# Reshaping a minibinder for phosphoribosylglycinamide formyltransferase

The starting design is a 94-residue minibinder that lays its β-strands against a mostly helical patch of its target, a Bacillales sequence annotated as phosphoribosylglycinamide formyltransferase. All structures and binding effects here come from computer prediction, with nothing measured at the bench.

Target: METERLITTDKGLRLLARIRTICMALPETEEKIDGFGHTSFRVQDKPYVMMGQTGDVANLHLKTDKETQSLLLAREDDAYRMTPYIGRHGWVTAVHADPDADAAVWYELTELITEAYLRTAPKRLRNSFLRS

Starting binder: MSRDIVEVLEEFIGLSPEHRAFLRYIERFLRRRGLRLVEASVTVYDSDDDSSYRVFRLRFNDGSLLKIRVVGDNLFVMFLSKTGISFFSRSRSR

Modelled complex:
């Protein structure tokens, strides 16, 4: 993976703030920064969203399943690319993630993040979330 | 060869009339776009009778995928294609 580090740009921090709002609304999500400066959103200590910065660009990584990943990578608008190193575990990088993106982009990202959470969360939390 | 969405789900779960109508609406929408179901699978998480979390994956002839998440009486429907992701209204049983 090209060196990723802590998000420091104003645009990147605004993106992170919007992602944090989505993830922290999901039960028992915790935000952690790893030893390399990556911000992760985790449930039961398993990451389902990760963020970092390459150069001046903030990157948003989402955990998906194999079938979803294939379709996202086949998008005609190139909105997603395979995340280096962990992409073989179903991760994608959302190239079109921008704090000022239109509502359709944010609706799409919110739904993908919710699915990542539900795939990663233990049964108890899935049942609690889906009932509400 | 041309199984419909309702037939696939009813092999595994009972559907309310509201849910059947919702899935038939989705199927009509996809059929008008020339899409035919070519593969279907289901994954069951947590294997409990009343709390099972099921994801149906319905693949169409153009490679697109309809994912239907089923928990109890709730259906959550997402359609993924090479042009984007579409979401259909969530359905709740009363």
């Amino acid at each position: 993976m090209e060196t990723e580090r802590l998000i420091t740009t104003d645009k990147g921090l605004r993106l992170l703030a919007r992602i944090r709002t989505i993830c922290m609304a999901l039960p028992e999500t915790e935000e952690k920064i790893d030893g390399f400066g990556h911000t992760s959103f985790r449930v039961q200590d398993k990451p389902y969203v990760m963020m970092g910065q390459t150069g001046d660009v903030a990157n948003l990584h989402l955990k998906t399943d194999k079938e979803t990943q294939s379709l996202l990578l086949a998008r005609e608008d190139d909105a997603y690319r395979m995340t280096p190193y962990i992409g073989r575990h179903g991760w994608v990088t959302a190239v079109h993630a921008d704090p000022d993106a239109d509502a359709a982009v944010w609706y799409e990202l919110t739904e993908l993040i919710t699915e990542a959470y539900l795939r990663t969360a233990p049964k108890r939390l899935r049942n609690s979330f889906l009932r509400s | 060869m041309s199984r419909d969405i309702v037939e696939v789900l009813e092999e595994f779960i009972g559907l309310s009339p509201e849910h059947r109508a919702f899935l038939r609406y989705i199927e009509r929408f996809l059929r008008r776009r020339g899409l035919r179901l070519v593969e279907a699978s289901v994954t069951v998480y947590d294997s409990d009778d009343d709390s099972s979390y099921r994801v149906f994956r319905l693949r169409f002839n153009d490679g697109s995928l309809l994912k239907i998440r089923v928990v109890g009486d709730n259906l959550f429907v997402m359609f993924l294609s090479k042009t984007g992701i579409s979401f259909f209204s969530r359905s709740r049983s009363r």

The binder's Leu65, Leu80, Ile85 and Phe87 rest against the target's helices. Its Arg57, Arg59, Lys67 and Arg69 face acidic target residues, while an aspartate-rich binder loop meets the target's Lys123 and Arg126.

Each round makes one or more substitutions in the template, meaning the best design so far.

## Round 1: Ser51Asp

The binder's loop residue Ser51 only grazes the target's Lys123 and Asn127. In our computational screen, Ser51Asp is predicted to strengthen binding, and it joins the template.

The aspartate packs against Lys123 and hydrogen-bonds to Asn127. A negative charge probably suits this basic stretch of the target.

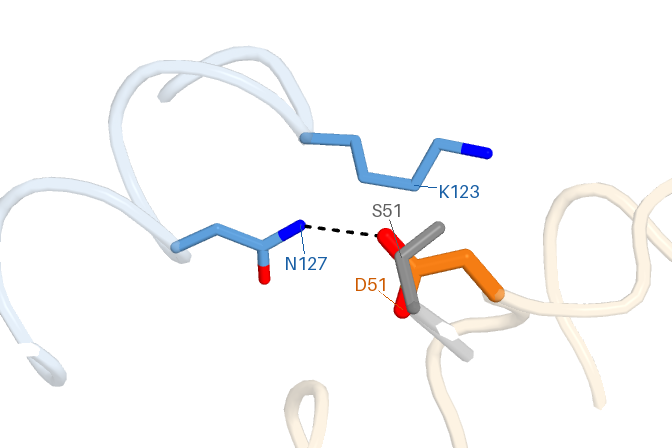
Ser51Asp beside the target's Lys123 and Asn127, with the old side chain in gray, the new one in orange and target residues in blue. Here and below, any dashes link polar atoms that lie close in one sampled model; the text goes by what most predictions agree on, which may be fewer bonds.

## Round 2: Leu80Trp

Leu80, on the binder's fourth strand, nestles against the target's Thr68, Leu71 and Leu72. The model suggests that Leu80Trp leaves affinity far lower than before.

No reliable bound arrangement emerges. Tryptophan's broad, rigid ring may fit poorly where leucine's compact fork sits.

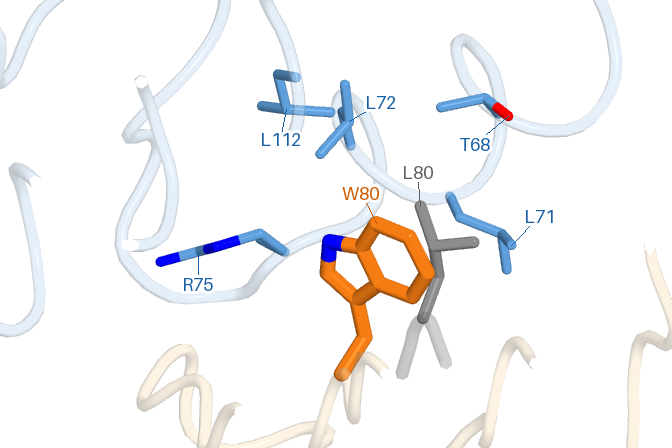
Leu80Trp with the target's Thr68, Leu71, Leu72, Arg75 and Leu112.

## Round 3: Leu65Ile

On the binder's third strand, Leu65 leans on the target's Glu67 and Leu71. Variant Leu65Ile is predicted to be strongly affinity-lowering.

The model cannot place this binder with confidence. Isoleucine is just as large and greasy but branches closer to the backbone, so leucine's shape presumably matters.

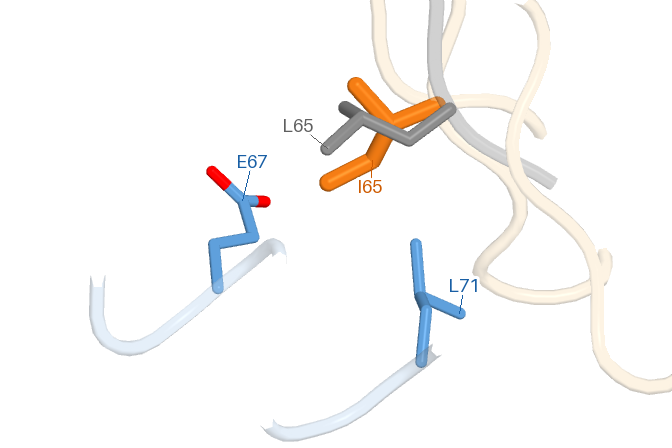
Leu65Ile with the target's Glu67 and Leu71.

## Round 4: Tyr53His, Lys67Glu and Ser81Thr

The binder's Tyr53 rests on the target's Arg126, and its Ser81 brushes Arg75. Lys67, on the third strand, forms salt bridges with the target's Asp65 and Glu115 and a hydrogen bond with Thr68, though Arg119 is close by. These substitutions are expected to make the binder far inferior to the template.

The docking becomes uncertain. Putting glutamate between acidic target residues is a plausible cause, but the three effects cannot be separated.

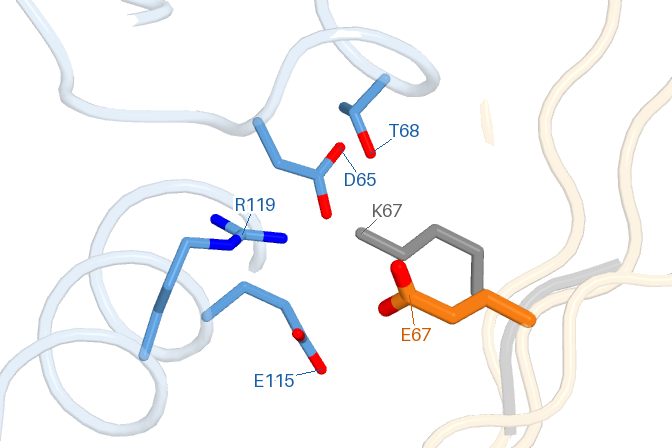
Lys67Glu with the target's Asp65, Thr68, Glu115 and Arg119.

## Round 5: Asp46Glu, Arg57Ile and Leu80Phe

In this template, the binder's Asp46 lightly touches the target's Lys123 and Arg126. Arg57, on the second strand, pairs with the target's Asp65 and Glu67, and Leu80 sits on Thr68, Leu71 and Leu72. Our screen predicts that the trio weakens binding.

Again there is no dependable complex to inspect. Isoleucine cannot keep arginine's salt bridges, and phenylalanine brings another ring to position 80; either could contribute.

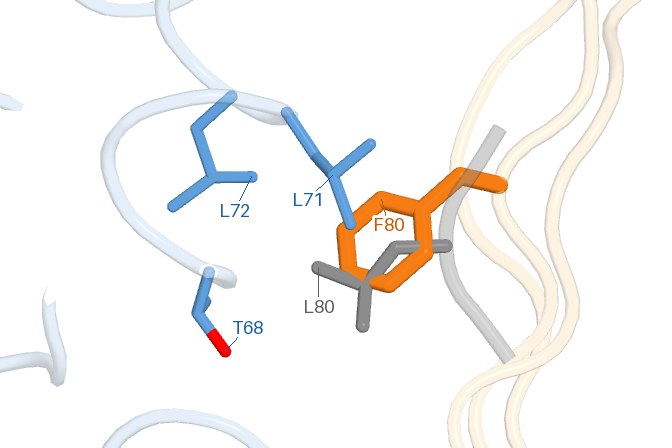
Leu80Phe with the target's Thr68, Leu71 and Leu72.

## Round 6: Arg69Tyr

Arg69, on the binder's third strand, forms a salt bridge with the target's Glu115 and packs on Leu118, near the like-charged Arg119. The model suggests that Arg69Tyr leaves affinity higher than before, so it is carried forward.

Tyrosine hydrogen-bonds to Glu115 and lies against both Glu115 and Arg119, likely trading repulsion for packing. Elsewhere, the binder's Asp49 and Met78 gain contact with the target's Lys123 and Glu111 respectively, although binder Arg57 now sits near Arg119.

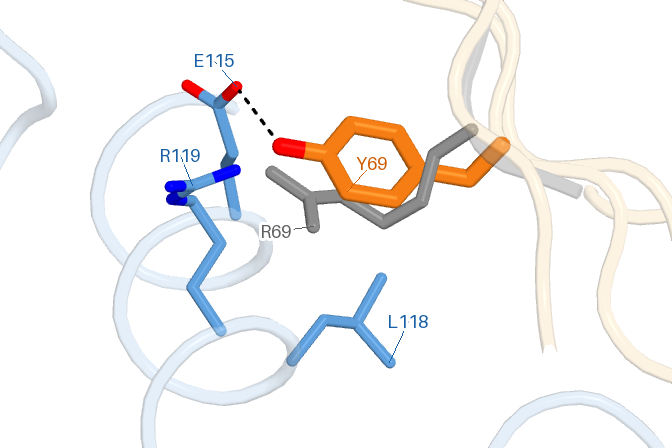
Arg69Tyr with the target's Glu115, Leu118 and Arg119.

## Round 7: Arg33Lys, Gly84Lys and Ser91Asn

The binder's helical Arg33 and loop Ser91 have no lasting target contact, while Gly84, on the fifth strand, skims the target's Arg75 and Glu108. This variant is predicted to be affinity-lowering.

Lys84 only brushes the target's Arg75 and Asp77, and the other two remain disengaged. The binder's Asn74 reaches the target's Arg131, but its acidic loop loses contacts with Lys123 and Arg126. Which substitution causes this is unclear.

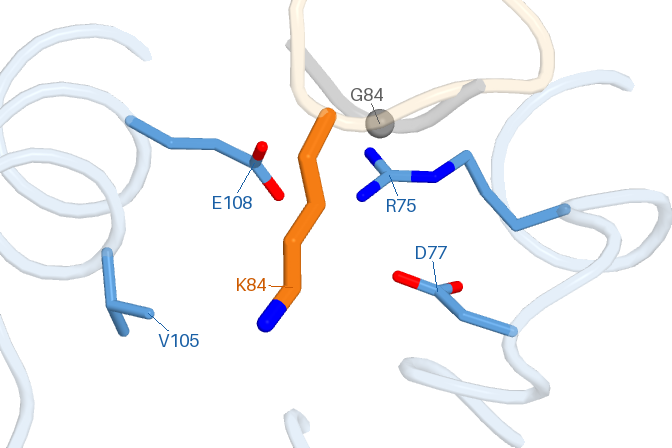
Gly84Lys with the target's Arg75, Asp77, Val105 and Glu108.

## Round 8: Ser89Arg

Ser89, in the binder's tail, makes glancing contact with the target's Glu111. As modelled, Ser89Arg makes the binder inferior to the template.

Despite the nearby acid, the arginine finds no steady partner. The binder's Arg92 gains a hydrogen bond to the backbone of target Ser132, while its Asp49 leaves Lys123. These shifts do not clearly explain the result.

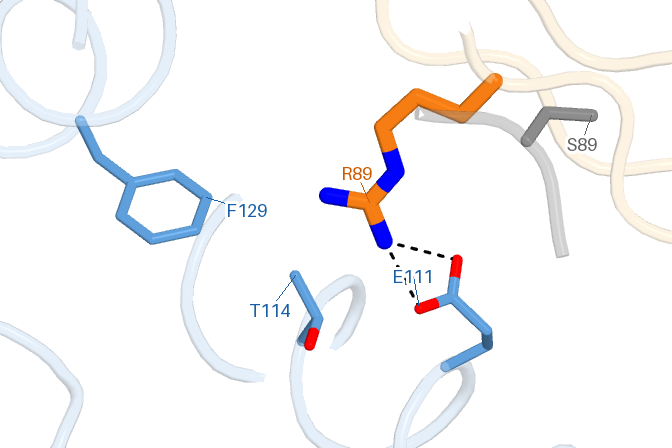
Ser89Arg with the target's Glu111, Thr114 and Phe129.

## Round 9: Phe88Val

Phe88, on the binder's fifth strand, grazes the target's Tyr107 and Glu111. In the screen, Phe88Val is predicted to weaken binding.

Valine packs on Glu111 and makes a backbone hydrogen bond to Tyr107, and binder Arg90 meets target Phe129. However, the binder's Leu65 and Asp49 lose their packing on the target's Glu67 and Lys123. Those distant losses may outweigh the gains.

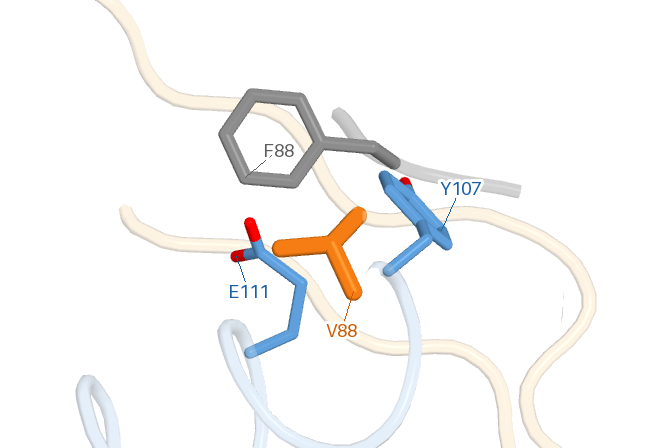
Phe88Val with the target's Tyr107 and Glu111.

## Round 10: Lys67Arg

The binder's Lys67 still links the target's Asp65, Thr68 and Glu115, with Arg119 nearby. The model suggests that Lys67Arg leaves affinity much lower than before.

No convincing bound structure appears. Positive charge alone seems insufficient: arginine's wide, flat tip may not fit where lysine's small amino group does.

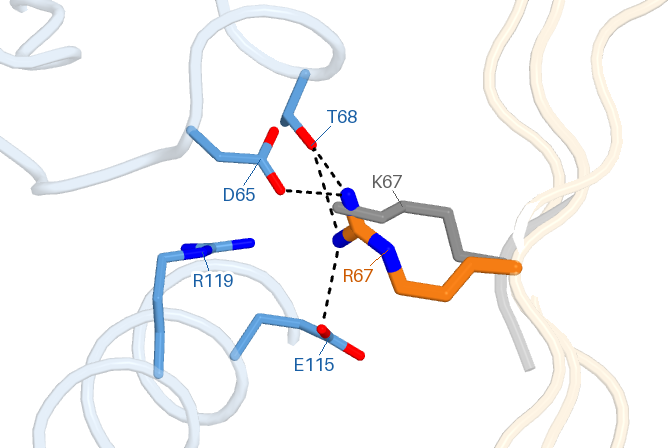
Lys67Arg with the target's Asp65, Thr68, Glu115 and Arg119.

## Round 11: Tyr53Lys, Gly63Val and Leu80Lys

The binder's Tyr53 lies on the target's Arg126, its third-strand Gly63 just reaches Leu71, and its Leu80 covers Thr68 and Leu71. The combination is predicted to be strongly affinity-lowering.

The binder's placement is unresolved. Lys80 would bring charge to a greasy contact, Lys53 would face another positive charge, and Val63 adds bulk, so there are several suspects.

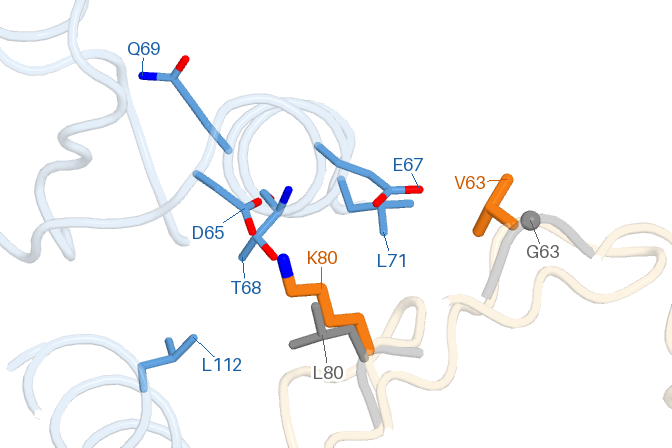
Leu80Lys and Gly63Val overlaid on the template's pose, with target residues including Thr68, Leu71 and Leu112.

## Round 12: Leu65Arg, Phe87Ser and Phe88Gln

The binder's Leu65 packs against the target's Glu67 and Leu71, while Phe87 and Phe88 lightly touch Tyr107 and Glu111. Changing all three is expected to leave the binder far inferior to the template.

Arg65 pairs with Glu67 but gives up Leu71, and binder Arg59 loses its own bridge to Glu67. Ser87 hydrogen-bonds to Glu111, and Gln88 makes no stable contact. The binder's Asp51 gains a salt bridge to target Lys123, while its Met78 leaves Leu112. The new polar contacts apparently cannot repay the lost hydrophobic ones.

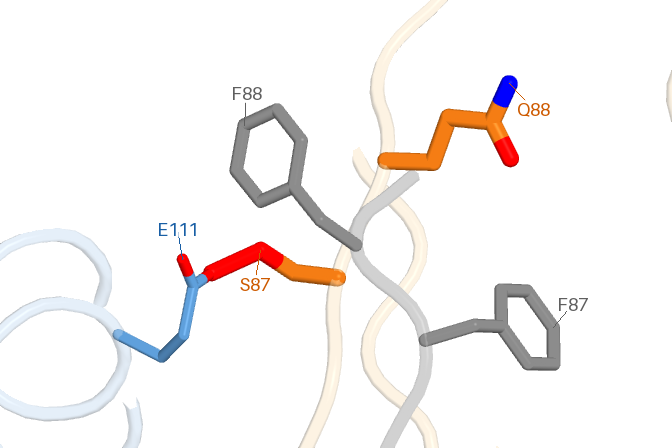
Phe87Ser and Phe88Gln near the target's Glu111, with the old binder overlaid on the new pose.

## Round 13: Lys67His, Val71Ser and Phe87Met

The binder's Lys67 ties together the target's Asp65, Thr68 and Glu115. Its third-strand Val71 packs on the target's Arg126, Asn127 and Leu130, and its Phe87 skims Tyr107 and Glu111. Our screen predicts weaker binding for this set.

His67 holds only a hydrogen bond to Glu115, Ser71 holds one to Asn127, and Met87 disengages. The acidic loop also loses contacts. Forfeiting lysine's salt bridges and valine's packing could both matter.

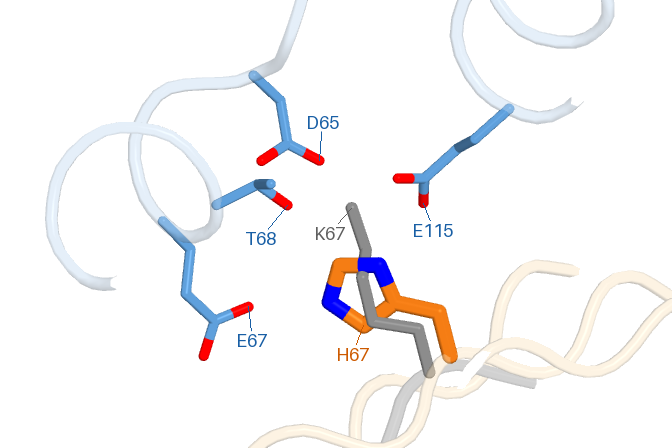
Lys67His with the target's Asp65, Glu67, Thr68 and Glu115.

## Round 14: Leu80Met

Here the binder's Leu80, resting on the target's Thr68 and Leu71, changes alone. The model suggests that Leu80Met leaves affinity lower than before.

Methionine keeps both partners, yet the binder's Leu65, Met78 and Asp46 lose their respective contacts with the target's Glu67, Leu112 and Arg126. Leucine's particular shape may seat the whole sheet, which would fit the other replacements here too.

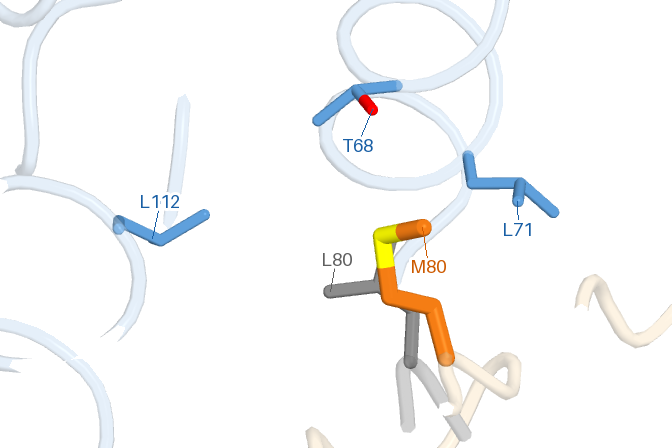
Leu80Met with the target's Thr68, Leu71 and Leu112.

## Round 15: Asp46Trp, Phe76Tyr and Phe88Tyr

The binder's Asp46 forms a salt bridge with the target's Arg126. Its fourth-strand Phe76 lies across the target's Thr114, Glu115 and Leu118, and its Phe88 grazes Tyr107 and Glu111. This variant is predicted to be sharply affinity-lowering.

Trp46 and Tyr88 find no lasting partners, and Tyr76 exchanges Glu115 for Leu130. The binder's Asp49 and Arg59 also lose their bridges to the target's Lys123 and Glu67. Lost charge pairing is a likely factor, though no single substitution can be blamed.

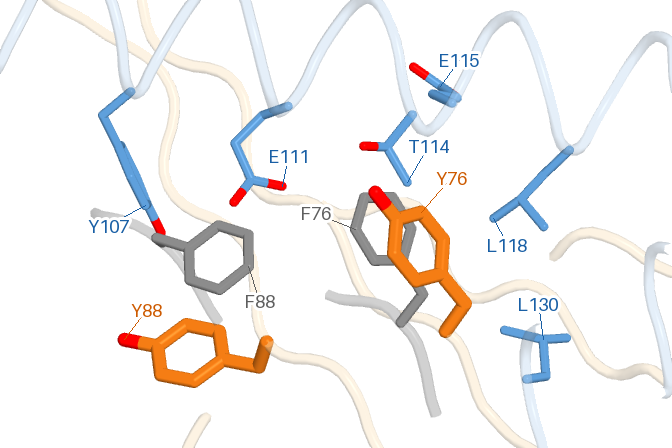
Phe76Tyr and Phe88Tyr with the target's Tyr107, Glu111, Thr114, Glu115, Leu118 and Leu130.

## Round 16: Tyr53Ser, Thr83Ser and Ser93Glu

All three sit in binder loops: Tyr53 rests on the target's Arg126, Thr83 brushes Arg75, and Ser93 has no steady contact. Together the substitutions are expected to make the binder superior to the template, and all are kept.

Ser53 hydrogen-bonds to Arg126, while Ser83 and Glu93 remain peripheral. The binder's Tyr45 now packs on the target's Arg119 and Arg126 and hydrogen-bonds to the latter, although its Asp49 and Asp51 release Lys123. The smaller residue at 53 may make room for Tyr45, but it is not tested alone.

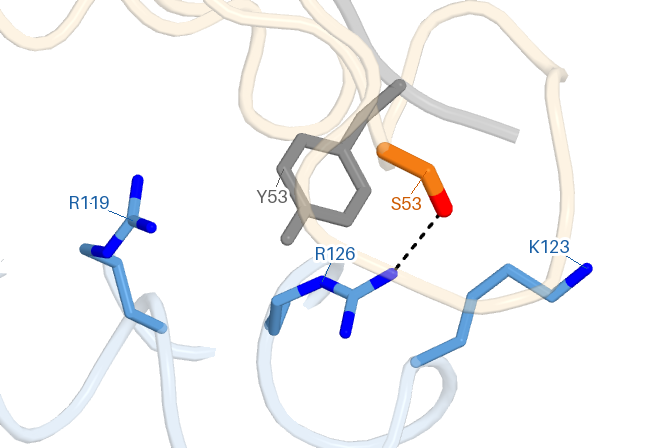
Tyr53Ser with the target's Arg119, Lys123 and Arg126.

## Round 17: Tyr69Trp

The binder's Tyr69 now hydrogen-bonds to the target's Glu115 and Arg119, packing against both and against Leu118. Variant Tyr69Trp is predicted to weaken binding.

Tryptophan keeps the packing and the Glu115 bond and also reaches Arg126, but drops the Arg119 bond. The binder's Tyr45 loses its packing on Arg119 and its bond to Arg126, and the loop aspartates reshuffle around the target's Lys123. The larger ring may be crowding Tyr45.

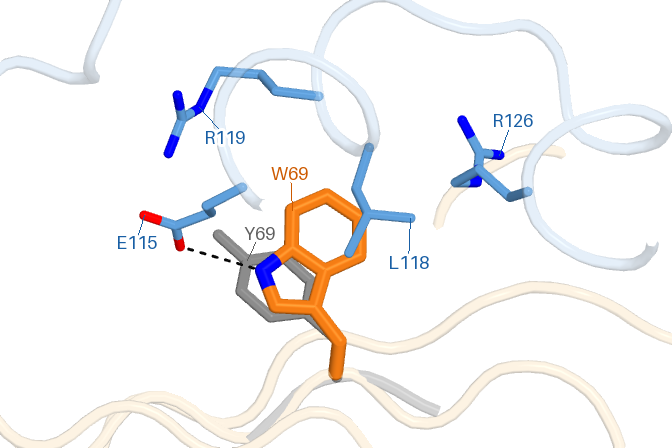
Tyr69Trp with the target's Glu115, Leu118, Arg119 and Arg126.

## The final design

The best design comes from round 16 and carries Ser51Asp, Tyr53Ser, Arg69Tyr, Thr83Ser and Ser93Glu. It is predicted to bind far better than the starting design, with a confidently modelled interface.

Final binder: MSRDIVEVLEEFIGLSPEHRAFLRYIERFLRRRGLRLVEASVTVYDSDDDDSSRVFRLRFNDGSLLKIYVVGDNLFVMFLSKSGISFFSRSRER

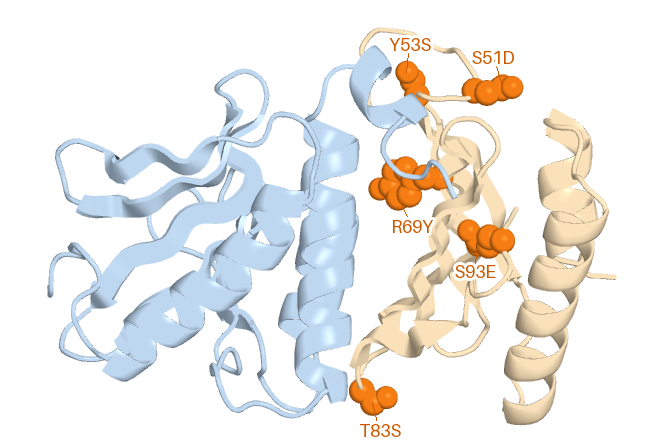
The final complex, with the target in pale blue, the binder in pale orange and side chains that differ from the start as orange spheres.

## What this target wants

The predictions favor leucine at binder positions 65 and 80, against the target's Leu71 and its neighbors, and lysine at 67, between the target's Asp65 and Glu115. Even conservative replacements fare worse at these positions. The binder's Arg57 and Arg59 pair with the target's Glu67, while its Val71, Phe76, Met78, Ile85 and Phe87 supply further packing, though none of these is tested alone.

Where the target's Glu115 and Arg119 sit together, the model prefers tyrosine at binder position 69, a neutral ring that can hydrogen-bond to both. Facing the target's Lys123 and Arg126, it favors an acidic loop, including Asp51, with Tyr45 and a small polar Ser53 engaging Arg126.

The predictions argue against bulkier or charged residues at the binder's leucine positions, against stripping its salt bridges, and against trusting a new local contact that comes at the expense of others across the interface.